Client: The target is the FaeA-like protein from Enterobacterales: MTLHSSPVHTSQYPLYCDILITLRTLIPRQSKGQIIPPQDVWVTTRQISDAHDISIYKARLLLLDLVKLGLVIVSDGPVNNSLRWYPRQD

The starting nanobody, numbered sequentially along its chain, is: QVQLQESGGGLVQAGGSLRLSCAASGQTFGINAMGWFRQAPGKEREFVALIFWDDGATYYADSVQGRFTISRDNAETTVYLQMNSLKPEDTAVYYCAAFQSVRGGGTRSYLYWGQGTQVTVSS

Consultant: Every structure and outcome here reflects how a prediction model sees the interface, with nothing measured in a lab.

Client: What does N32V+S101R do?

Consultant: The pair is predicted to boost binding and becomes the running best. In CDR1, Asn32 only grazed the target's Ile21, whereas Val32 packs against it. In CDR3, Ser101 had no stable partner, but Arg101 forms a salt bridge with target Asp18 and a hydrogen bond to Thr22. Both suit their neighbours chemically, though this mutant cannot divide the credit.

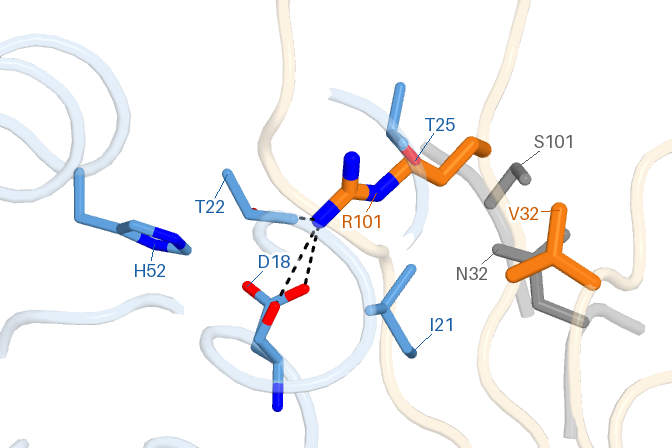
N32V+S101R near target Asp18, Ile21 and Thr22, with old side chains gray, new ones orange and target residues blue. Here and below, any dashes link polar atoms that lie close in one sampled model; the discussion ignores those that don't recur across predictions.

Client: And D55P, in CDR2?

Consultant: The modelled interaction gets weaker. Asp55 formed a salt bridge with target Arg24, while Pro55 rests against Arg29 in a shifted pose. Framework residues Phe37 and Phe47 also lose target Cys17. The missing charge or proline's constrained backbone could be responsible.

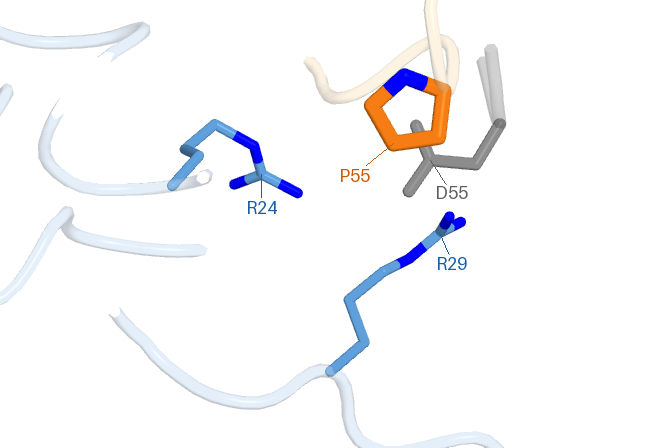
D55P beside target Arg24 and Arg29.

Client: What about F52G in the same loop?

Consultant: It is predicted to diminish binding sharply. Phe52 lay against the target's Ile21 and Arg24, and with glycine no reliable pose emerges. Removing the side chain probably leaves a gap over this helix.

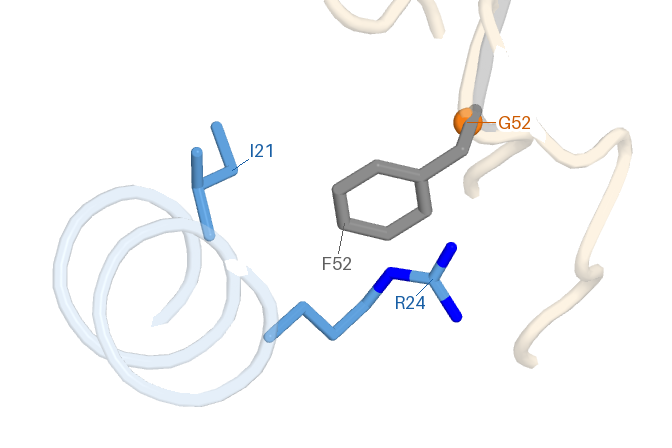
F52G laid onto the earlier pose, with target Ile21 and Arg24.

Client: How does Y59D fare?

Consultant: The modelled interaction becomes much weaker. This CDR2 tyrosine packed against target Leu20, Arg24, Leu71 and Arg88, and hydrogen-bonded to Arg24. Aspartate yields no trustworthy pose. Despite the nearby arginines, a short acid apparently cannot replace a broad ring.

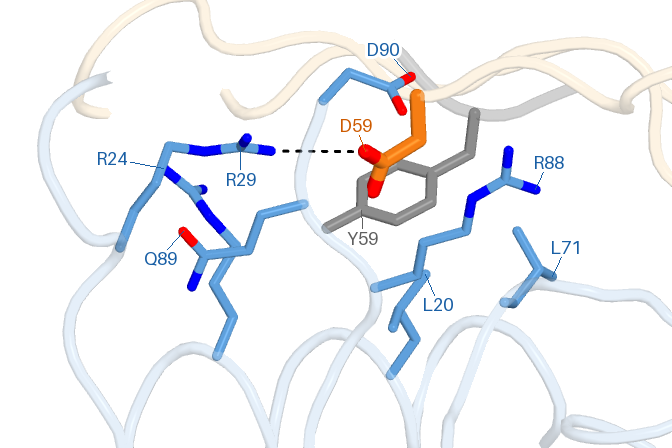
Y59D among target Leu20, Arg24, Leu71 and Arg88.

Client: What happens with D54Q?

Consultant: Predicted binding is about unchanged, so the running best keeps Asp54. That CDR2 residue made salt bridges with target Arg24 and Arg29, while Gln54 holds no lasting contact. Those bridges seem dispensable, perhaps because neighbouring Asp55 still supplies a negative charge.

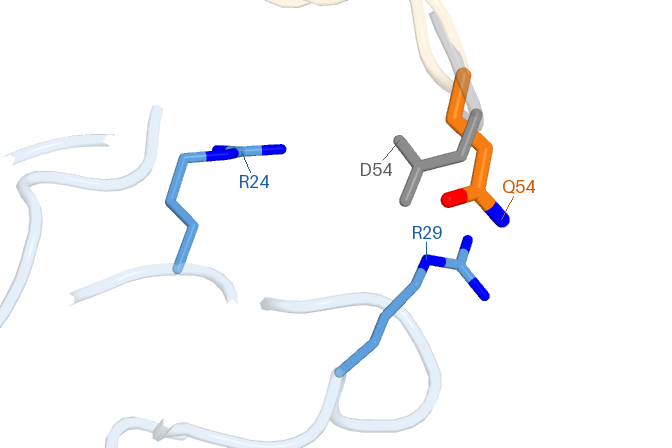
D54Q near target Arg24 and Arg29.

Client: And Y112W, in CDR3?

Consultant: The modelled interaction stays about level, and the replacement is left behind. Tyr112 had no consistent contact. Trp112 reaches the target's His4, and the binder's Phe37 picks up Pro14, but this added packing brings no evident benefit.

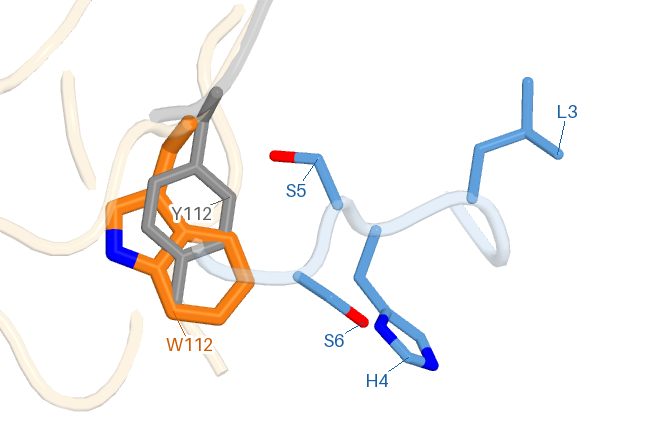
Y112W beside target Leu3, His4, Ser5 and Ser6.

Client: What does L50F do?

Consultant: This CDR2 replacement is predicted to diminish binding. Both side chains touch target Cys17, but with phenylalanine the binder's Phe37 and Phe47 lose that residue, and its Glu46 loses Tyr13. The larger ring may hold the framework away from the helix.

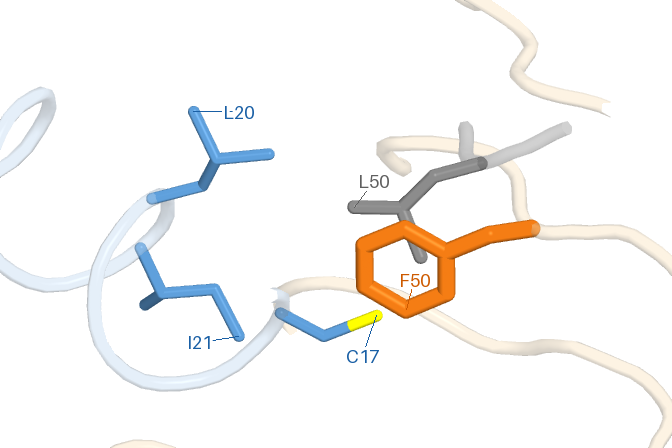
L50F with target Cys17, Leu20 and Ile21.

Client: How about R101Y?

Consultant: The modelled interaction weakens. Arginine's salt bridge to target Asp18 and hydrogen bond to Thr22 disappear, and tyrosine finds no steady partner. The binder's Ser109 also loses its backbone hydrogen bond to Asp18. With Val32 still present, this suggests that Arg101 contributes in its own right.

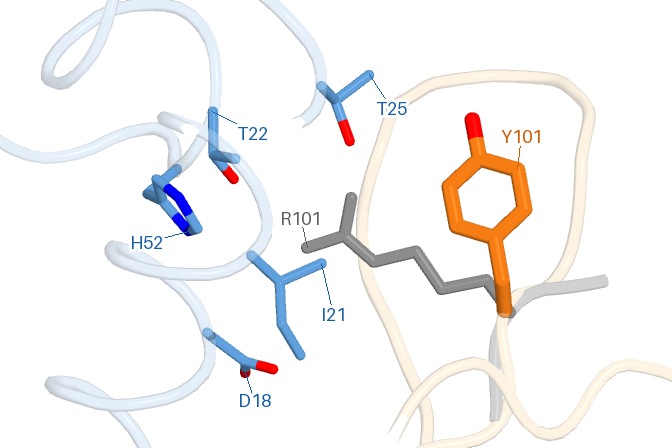
R101Y near target Asp18 and Thr22.

Client: And L111F, further along CDR3?

Consultant: Binding is predicted to diminish. Leu111 sat against target Pro14, and Phe111 touches Tyr13 as well. However, the pose moves, the binder's Phe47 loses Cys17, and its Ser109 loses the backbone bond to Asp18. The extra bulk seems to cost more than it gains.

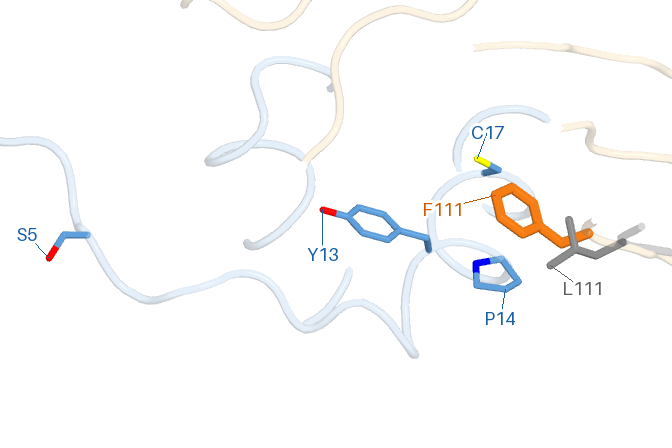
L111F beside target Tyr13 and Pro14.

Client: What comes of V102P?

Consultant: The modelled interaction gets stronger, making this the running best. Neither residue at this CDR3 position keeps a contact with the target, and the binder's Tyr59 even loses its hydrogen bond to Arg24. Contacts do not explain the gain, though proline might steady the loop next to Arg101.

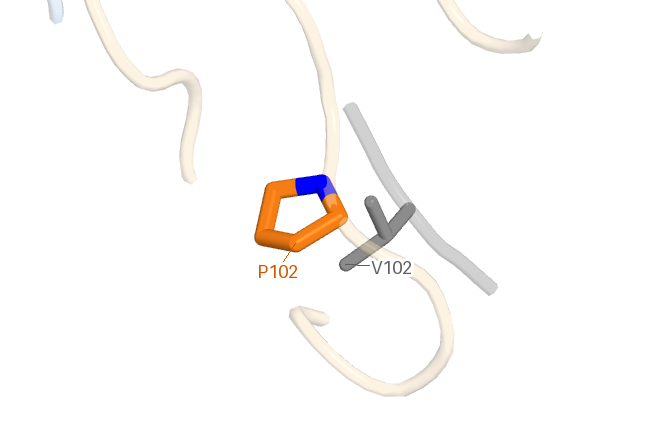
V102P with the old binder laid onto the new pose, and no target residue close enough to draw.

Client: What about F52W?

Consultant: Tryptophan is predicted to diminish binding. It keeps phenylalanine's contacts with target Leu20, Ile21 and Arg24 and adds Cys17. Yet the binder's Tyr59 stops packing against Arg24, and its Phe47 leaves Tyr13. The larger ring may crowd neighbouring contacts.

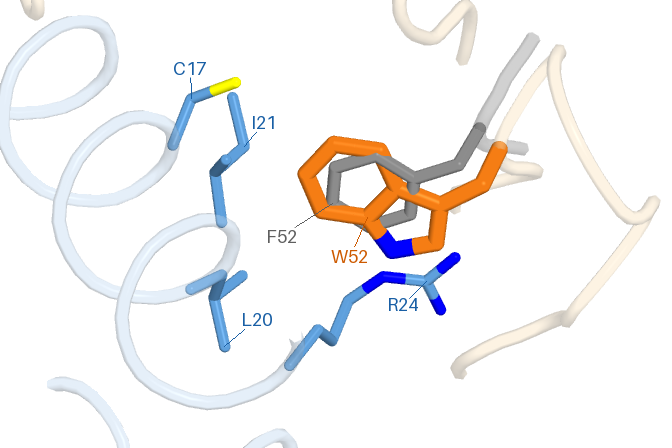
F52W against target Cys17, Leu20, Ile21 and Arg24.

Client: And T107G, in CDR3?

Consultant: It is predicted to boost binding and joins the running best. Thr107 only brushed target Asp18, Ala51 and His52, and Gly107 just skims Thr22 and Ala51. Elsewhere, the binder's Phe37 gains Pro14. Glycine may let the loop settle more comfortably, but the contacts offer little explanation.

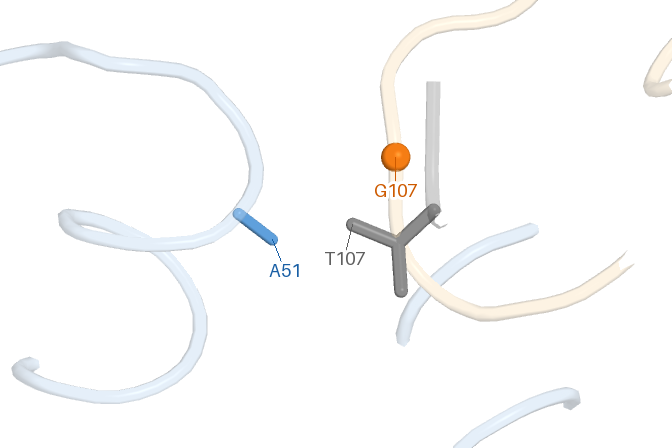
T107G near target Ala51, with the old binder laid onto the new pose.

Client: How does F52S fare?

Consultant: The modelled interaction gets far weaker. Serine keeps none of the ring's packing against target Leu20, Ile21 and Arg24. The pose shifts, with the binder's Ala33 losing Ile21 and its Phe37 losing Pro14 and Cys17. A small polar group seems unable to cover this hydrophobic patch.

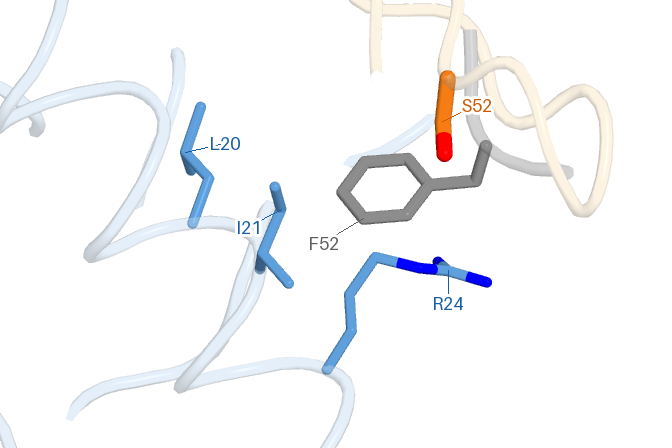
F52S with target Leu20, Ile21 and Arg24.

Client: And F52I?

Consultant: Predicted binding holds roughly steady, so Phe52 stays. Of the ring's three target partners, isoleucine retains only Ile21, and the binder's Asp54 loses its salt bridge to Arg24. A substantial hydrophobic side chain apparently suffices, even without aromaticity.

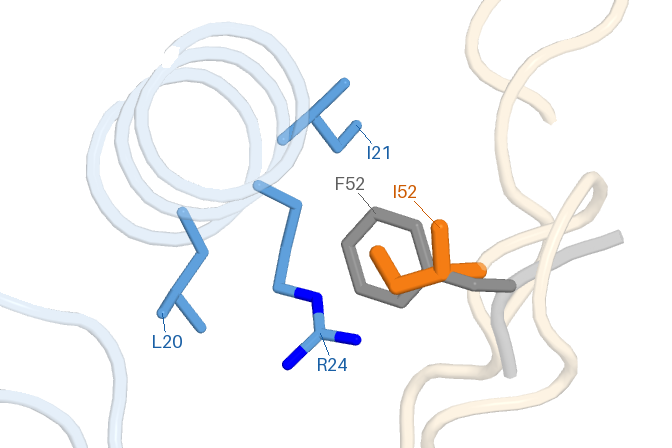
F52I with target Leu20, Ile21 and Arg24.

Client: What does F52D do?

Consultant: It is predicted to diminish binding greatly. Where phenylalanine covered target Leu20, Ile21 and Arg24, aspartate gives no dependable pose. Burying a charge beside leucine and isoleucine probably outweighs any attraction to the arginine.

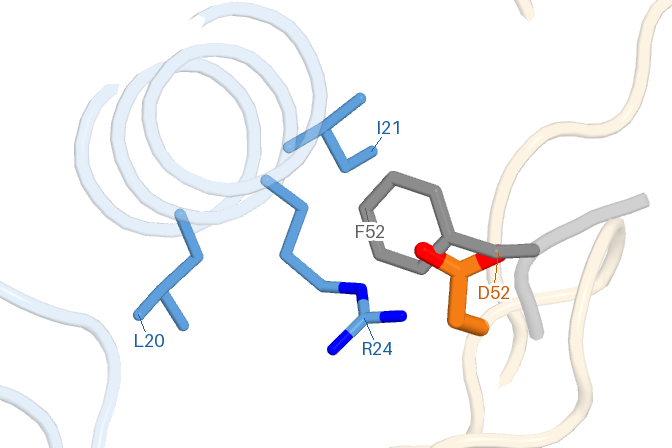
F52D with target Leu20, Ile21 and Arg24.

Client: What about A33P, in CDR1?

Consultant: The modelled interaction strengthens, and this mutant becomes the running best. Ala33 touched target Ile21, whereas Pro33 meets Cys17 in a shifted pose. The binder's Phe47 gains packing with Leu69 and a backbone hydrogen bond to Tyr13, while its Thr58 pairs backbone to backbone with Asp90. These gains may outweigh Phe37 losing target Pro14 and Cys17, and Glu46 losing Tyr13.

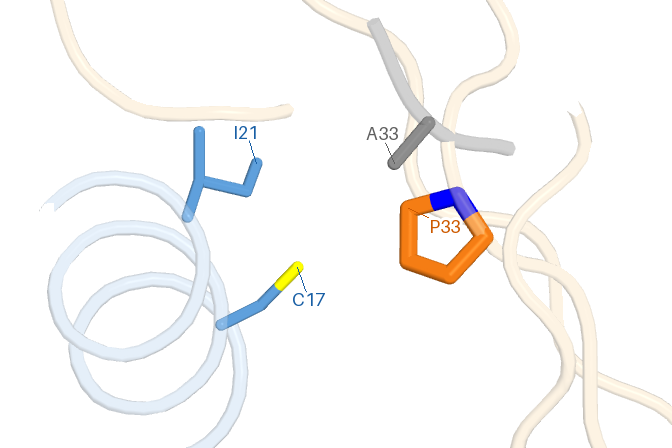
A33P beside target Cys17 and Ile21.

Client: And Y110E?

Consultant: Predicted binding is essentially the same, and the replacement is not kept. Neither side chain at this CDR3 position engages the target steadily. The binder's Phe47 loses its Tyr13 hydrogen bond and Leu69 packing, so those two contacts alone are unlikely to explain the benefit of Pro33.

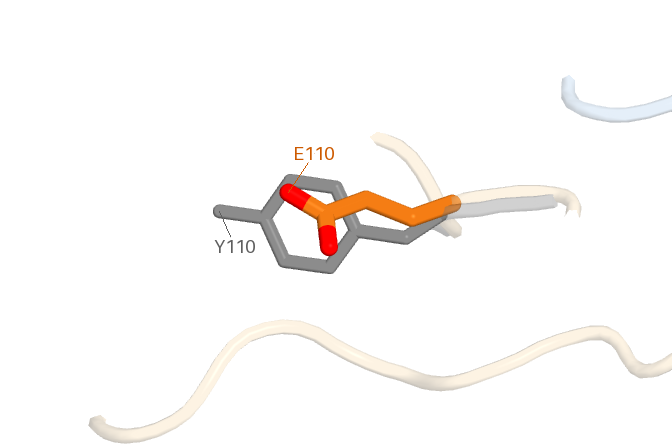
Y110E, with no target residue close enough to draw.

Client: Which design comes out best overall?

Consultant: The one carrying N32V+A33P+S101R+V102P+T107G. Its interface is confidently modelled, and its predicted binding is far stronger than the starting nanobody's: QVQLQESGGGLVQAGGSLRLSCAASGQTFGIVPMGWFRQAPGKEREFVALIFWDDGATYYADSVQGRFTISRDNAETTVYLQMNSLKPEDTAVYYCAAFQRPRGGGGRSYLYWGQGTQVTVSS

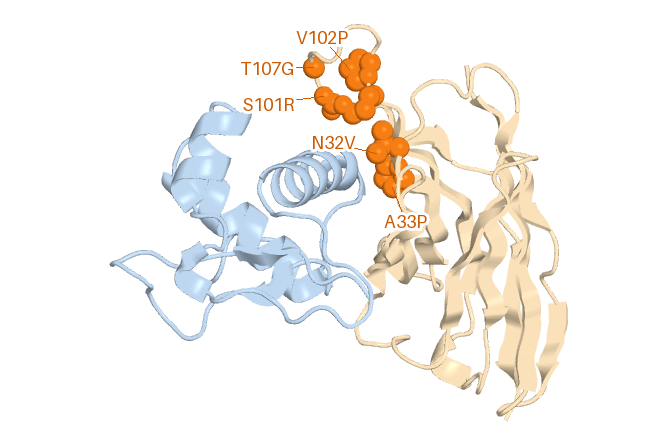
The final complex, with the target pale blue, the binder pale orange and side chains that differ from the start as orange spheres.

Client: What does this target want from a binder?

Consultant: The predictions favor hydrophobic cover along the target's helical face from Tyr13 to Arg24. Binder position 52 does best with phenylalanine or isoleucine over Ile21, and Tyr59 spans Leu20, Leu71 and the stretch around Arg88. Val32, Pro33, Phe37, Phe47 and Phe99 complete the binder's packing.

Around that core, they favor complementary charges: Arg101 facing target Asp18, and Asp55 facing Arg24, with Asp54 more dispensable. In CDR3, Pro102 and Gly107 are preferred, possibly for loop shape.

They disfavor tiny or polar residues at binder position 52, aspartate at 59, proline at 55 and tyrosine at 101. They also warn against oversized rings, namely Trp52, Phe50 and Phe111, which keep or add local contacts while disturbing others.